Designing a minibinder for FK506-binding protein 2

The target is FK506-binding protein 2 from Emericella nidulans.

Target sequence: ASLGVETTHGVECNRKTTKGDTVKMHYRGTLAEDGSQFDASYDRGTPFKFKLGAGRVIKGWDEGLLDMCVGEKRTLTIPPEYGYGDRGIGPIPGGATLIFQTELLEIEGVPKDEL

Starting binder: MSLEERARELAKEAFREEARANGKDPEVEIENSFIDIERVVEDGKTVFYVAFVNKKLPGTPMRYPAYRVDEDGNITRQ

Modelled complex:
Amino acid sequence: ASLGVETTHGVECNRKTTKGDTVKMHYRGTLAEDGSQFDASYDRGTPFKFKLGAGRVIKGWDEGLLDMCVGEKRTLTIPPEYGYGDRGIGPIPGGATLIFQTELLEIEGVPKDEL
Amino acid sequence: MSLEERARELAKEAFREEARANGKDPEVEIENSFIDIERVVEDGKTVFYVAFVNKKLPGTPMRYPAYRVDEDGNITRQ
């Protein structure tokens, strides 16, 4: 199956995410099968920070969060081949399709007048 | 030592080597990790998939380091 990327809150900007950016995101992850939440950065009160396109996150995130403006929100529909495959991990069962509601908070090192 | 305990220890050493290669303190990385281990039968042989889930890094979008360990002790980075 293909990766689903839906912009749920659009933002006009001059600087969009690209491979190699260090970004800070809020997110909520649910299983497509039953809508149950397996994780949310909001519940911890700390944004999730990572280097985009560097294999630090599942494929669906590395591909689905490119060309994104600060303040933009996206819902990612991530089939297992873009997520954790047939094995799963922790609370995510094998073969799961994942739904991530995401919000880009910051591109590290990019001044506000360049956004 | 059980096959599972052996697989766990071999994967921990591989994880330490990866941590050192990345300029990290391997024992700190181990201490900060929960080990998720799964036993699978592949072609009639027992294989272990061992993942190192960071206790302090929030979130399930992480591609946690993972290793496949077969009965003969061969390790492949996943």

All structures and effects on binding described here are computed predictions, not measurements.

What happens when the first step makes A21→E + Y49→Q + P61→F + Y64→N in the binder's first helix, second strand and loop? The starting design has no reliable placement on the target, so the old residues have no assignable contacts. The calculation finds no gain, and the variant cannot be placed either. The starting design remains the parent, the best design so far, on which the next edits are made.

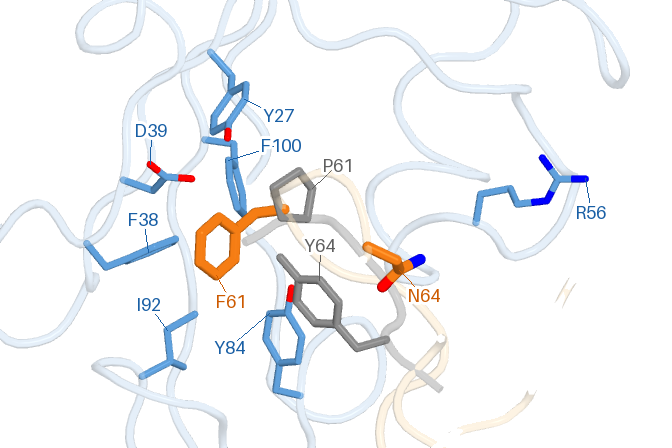
P61→F and Y64→N are shown with target residues including Y27, Y84 and F100, with old side chains gray, new ones orange and the target's residues blue. In every panel, a dashed line is a polar contact in that particular model; the discussion ignores those that don't recur across predictions.

Does another polar pair, Y49→H + Y64→S, fare differently at the two unplaced tyrosines? The modelled interface stays just as poor. Exchanging these large rings for smaller side chains yields no dependable contacts.

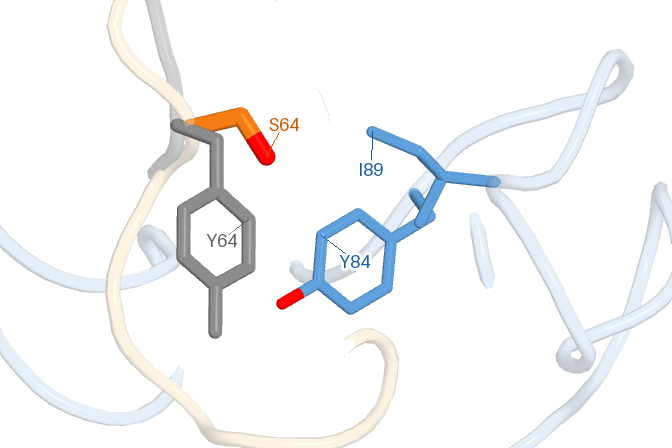
Y64→S is shown with target Y84 and I89.

What about F34→H + Y49→H, which puts a histidine on each of the first two strands in place of aromatics with no known partners? Predicted affinity is unchanged, and the binder still has no settled position.

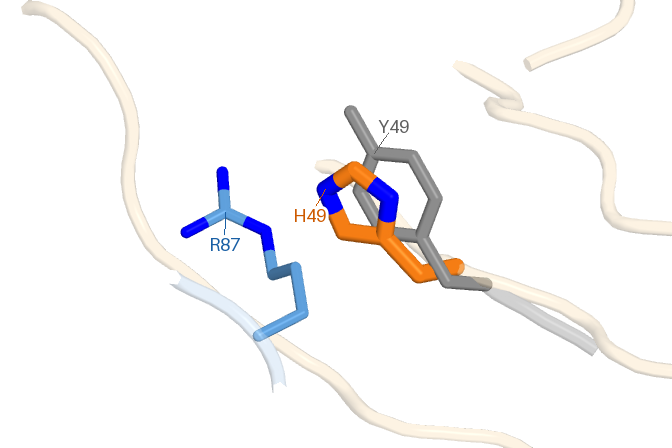
Y49→H appears beside target R87.

How does the loop respond to losing two prolines, neither with defined contacts, in P58→Y + P61→E? The calculation rates this step as poorly as the parent. Replacing proline generally frees the backbone, but no convincing complex emerges here.

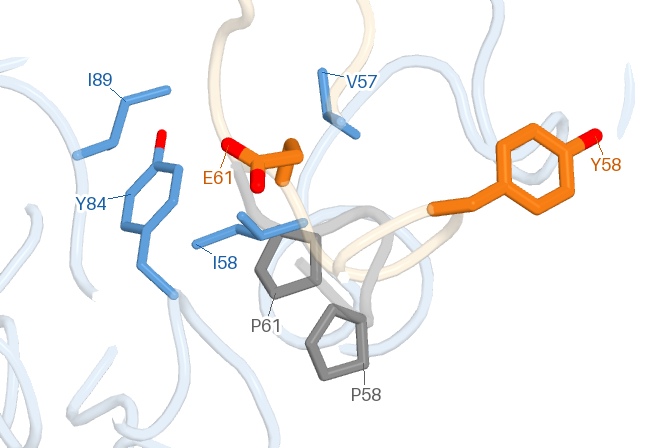
P58→Y and P61→E are shown with target V57, I58, Y84 and I89, with the old binder superimposed on the new pose.

What comes of E38→D + T60→H, which shortens an acid on the first strand and adds a ring to the loop, again at positions with no assigned partners? The modelled interface is no better, and the placement is too uncertain to suggest why.

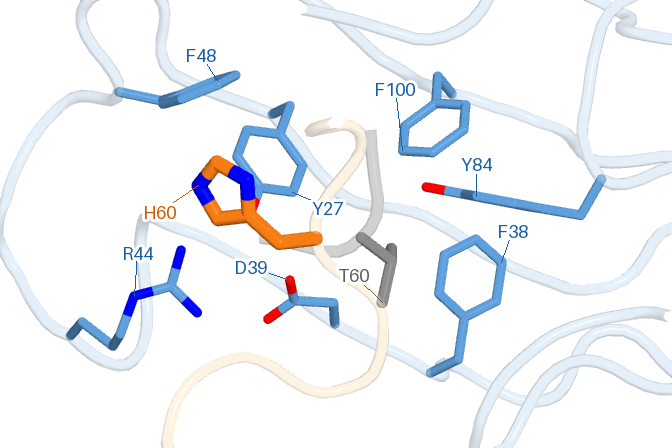
T60→H is drawn among target residues including D39, F48 and Y84.

Do large aromatics in place of two unplaced loop residues, T60→F + R63→W, make a difference? Predicted binding remains equally poor. Extra hydrophobic surface at these positions is apparently not enough to seat the binder.

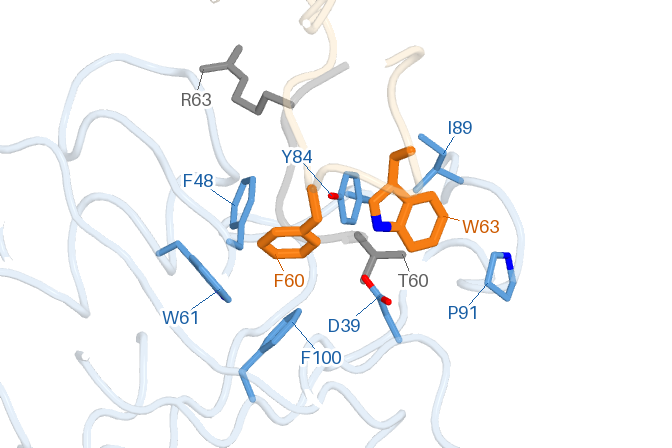
T60→F and R63→W appear with target residues including F48, W61 and Y84.

What if the first-strand acid becomes a neutral amide and the loop threonine loses its methyl group, E38→N + T60→S? Neither old residue has an established contact. This step is computed to be favorable, and both edits enter the parent. The binder now has a defined position: S60 rests against target F48 and makes backbone hydrogen bonds to target D39 and Y84, while N38 grazes target R87 and G88. Serine has the richer contacts, but threonine could supply the same backbone bonds, so this step alone cannot assign the credit.

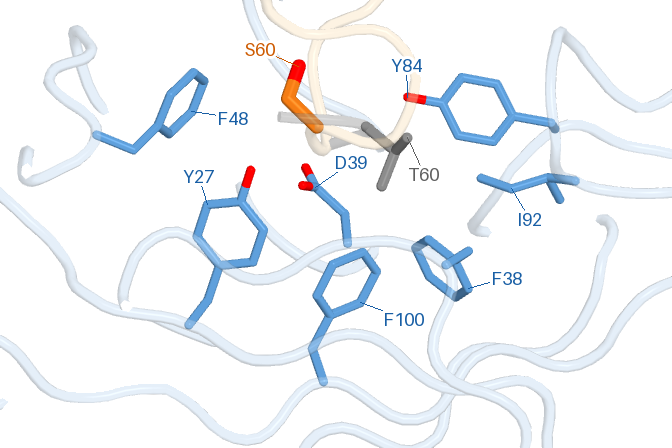
T60→S is shown among target residues including D39, F48 and Y84.

How does V40→E + Y64→W fare, given that V40 on the first strand only brushes target R87 and Y64 in the loop lies against target Y84 and I89? Predicted affinity increases, and the pair is carried forward. E40 now packs against target R87, while W64 keeps the contact with I89 but not with Y84. An acid may suit the nearby arginine, or the broad indole may cover the isoleucine better.

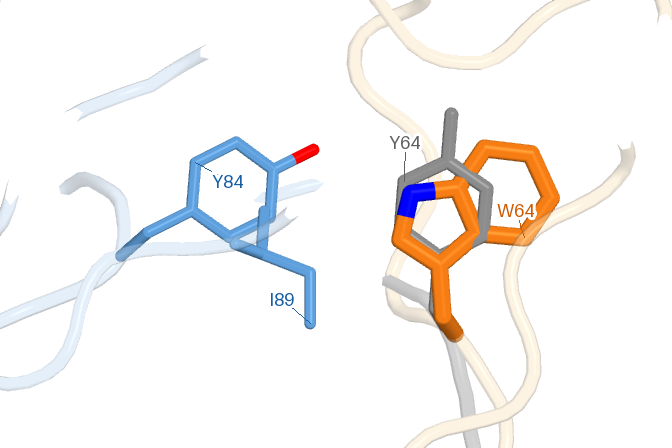
Y64→W is drawn with target Y84 and I89.

What follows from D36→E + N38→W + Y49→W + G59→N? On the strands, D36 contacts target I89, and N38 and Y49 contact target R87; in the loop, G59 lightly touches target F38, D39 and P91. The modelled interface deteriorates sharply, and the parent stands. The binder no longer has a reliable placement. Every edit adds bulk, so crowding is plausible, as is a need for glycine's flexibility, but no single edit can be blamed.

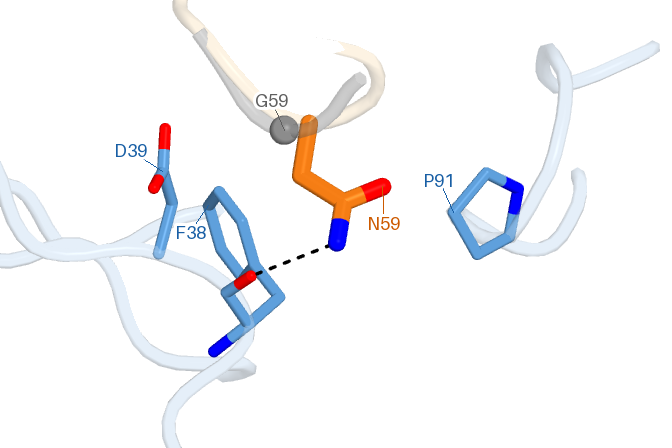
G59→N appears with target F38, D39 and P91.

What is the effect of two smaller side chains, D36→S + R63→K? D36 sits against target I89, while R63 in the loop lies along target G55, R56, V57 and I58. The step is disfavored by the calculation and is dropped. S36 only skims target G88, I89 and G90. K63 retains the backbone hydrogen bond to target R56 but loses I58, and binder P61 loses its contact with target F100. The smaller residues may leave both strand and loop less snugly seated.

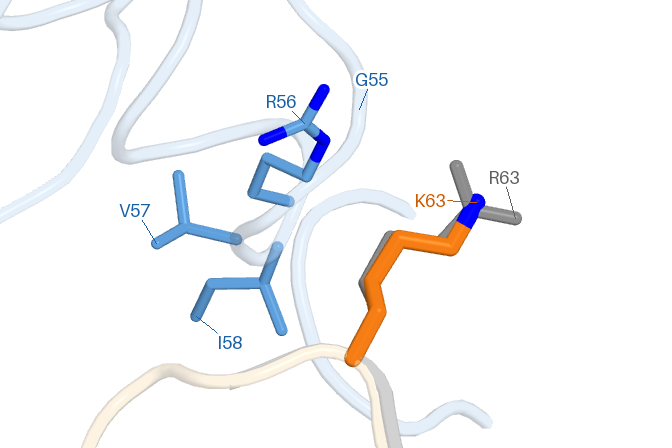
R63→K is shown along target G55, R56, V57 and I58.

Does anything shift with Y49→D + P58→L, where Y49 leans on target R87 and P58 just reaches target P91? Predicted affinity stays about the same, so the parent is retained. D49 and binder E42 both form salt bridges with target R87. However, binder R68 now brings a like charge close to that arginine, and binder L57 loses target R44. The gains and costs may cancel.

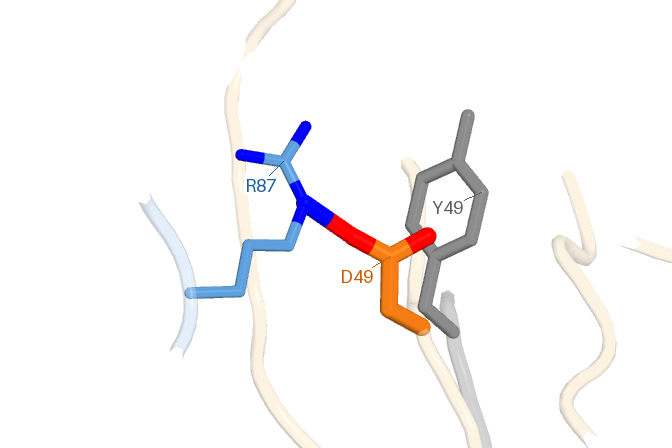
Y49→D is drawn beside target R87.

What happens on restoring two original residues with E40→V + S60→T? E40 packs against target R87, and S60 makes backbone hydrogen bonds to target D39 and Y84. The calculation is essentially indifferent, and the parent keeps E40 and S60. T60 makes the same bonds, while V40 has only a glancing contact with target R87. Binder W64 gains target Y84, but D36 loses target I89 and P61 loses its hydrogen bond to target Y84. Since this pair can be undone at little cost, the earlier gains probably owe more to E38→N and Y64→W.

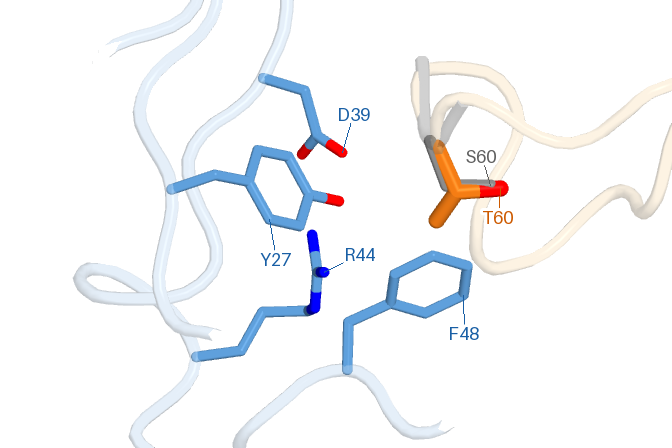
S60→T appears with target Y27, D39, R44 and F48.

How do branched side chains do in A51→I + P61→V? A51 on the second strand grazes target I89. P61 sits in a pocket formed by target Y27, F48, I58, W61 and F100, with backbone hydrogen bonds to target I58 and Y84. The step is predicted to destabilize the complex greatly and is discarded. No trustworthy placement remains. Proline's compact ring probably both fits the pocket and shapes the loop for those bonds, although isoleucine at 51 could also crowd the target.

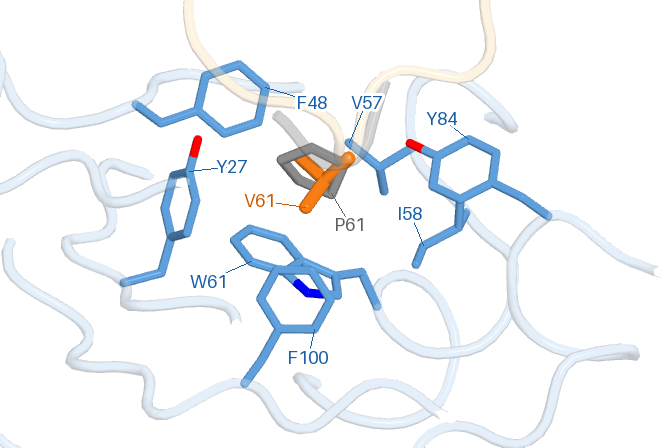
P61→V is shown among target residues including Y27, F48, W61 and F100.

What does Y49→Q + V53→G + P61→F + M62→F do? On the second strand, Y49 touches target R87 and V53 touches target I89. P61 fills the pocket, and its neighbor M62 meets target F48 and makes a backbone hydrogen bond to target Y84. Predicted affinity decreases steeply, leaving the parent in place. The binder again loses its defined position. Phenylalanine, like valine, lacks proline's backbone constraint, and glycine at 53 removes a hydrophobic contact, but the effects of these edits cannot be separated.

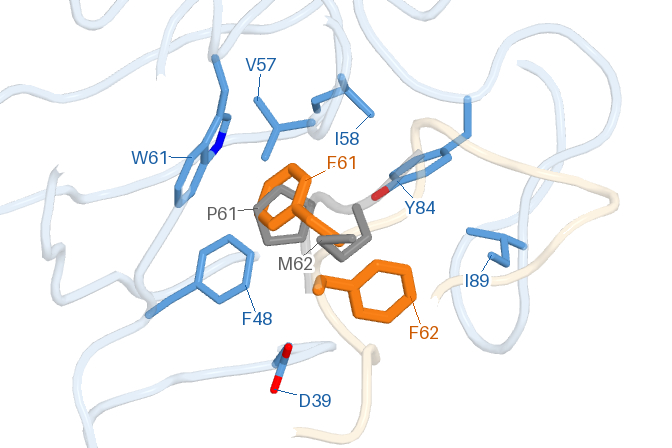
P61→F and M62→F are drawn with target residues including F48, W61 and Y84.

Where does F34→M + V53→L + L57→M + Q78→D lead? F34 rests on target G90, V53 on target I89 and loop residue L57 on target R44, while the C-terminal Q78 has no steady partner. The modelled interface improves greatly, and all four edits join the parent. D78 forms a salt bridge with target R87, M57 reaches target F48 as well as R44, L53 stays on target I89, and M34 only brushes target G90. The new charge pair and methionine's longer reach are plausible contributors, though neither is tested alone.

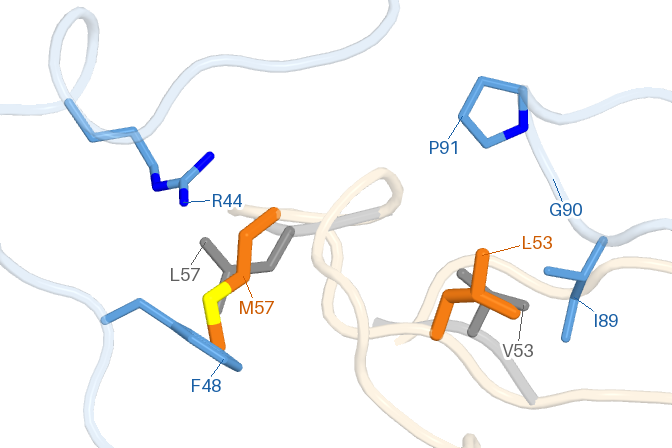
V53→L and L57→M appear with target residues including R44, F48 and I89.

And what of N38→E + L53→I, where N38 lies against target R87 and L53 against target I89? This step is computed to be unfavorable and is not kept. Both new residues hold the same partners, but E38 gains no salt bridge, and binder M57 loses target R44. A longer side chain at 38 or different branching at 53 may nudge the binder aside; the contacts at the edited positions do not explain the decline.

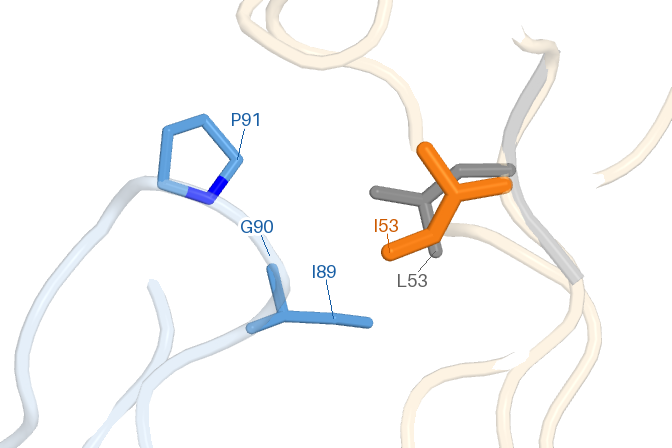
L53→I is shown with target I89, G90 and P91.

The best design overall carries F34→M + E38→N + V40→E + V53→L + L57→M + T60→S + Y64→W + Q78→D. Its predicted interface is confident and far better than that of the starting design.

Final binder: MSLEERARELAKEAFREEARANGKDPEVEIENSMIDINREVEDGKTVFYVAFLNKKMPGSPMRWPAYRVDEDGNITRD

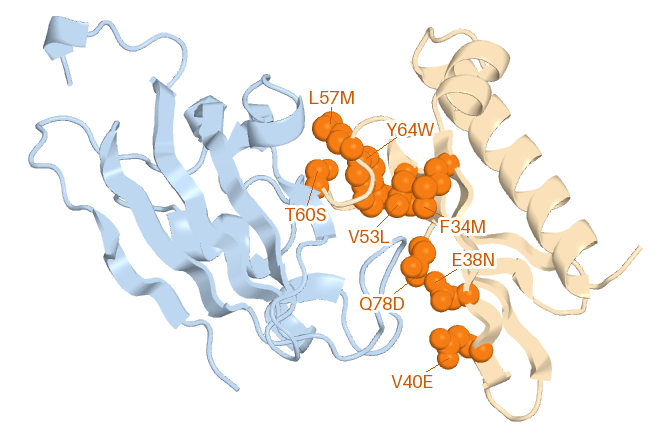
The whole final complex is shown with the target pale blue, the binder pale orange and the side chains that differ from the start as orange spheres.

What, then, does this target want from a binder? The predictions favor a loop that sets P61 in the largely aromatic pocket of target Y27, F48, I58, W61 and F100, with the backbone of binder residues 60 to 63 hydrogen bonding to target D39, R56, I58 and Y84. Around the proline, they favor a small serine or threonine at 60, flexible methionines at 57 and 62 against target F48, and a long arginine at 63 along target G55 to I58.

At the target's R87 to G90 loop, the favored design surrounds I89 with a small A51, an aliphatic L53 and an aromatic W64, while D36 hydrogen bonds to the backbone of target G90. Binder N38, E40 and Y49 pack around target R87, and D78 pairs with its charge. Neutral asparagine appears preferable to an acid at 38, whereas 40 seems tolerant, and extra salt bridges do not always raise predicted affinity.

The predictions argue against replacing P61, enlarging positions 36, 38, 49 and 59 together, or shrinking D36 and R63. Each warning comes from combined edits, so it applies more firmly to the combinations tried than to any one residue.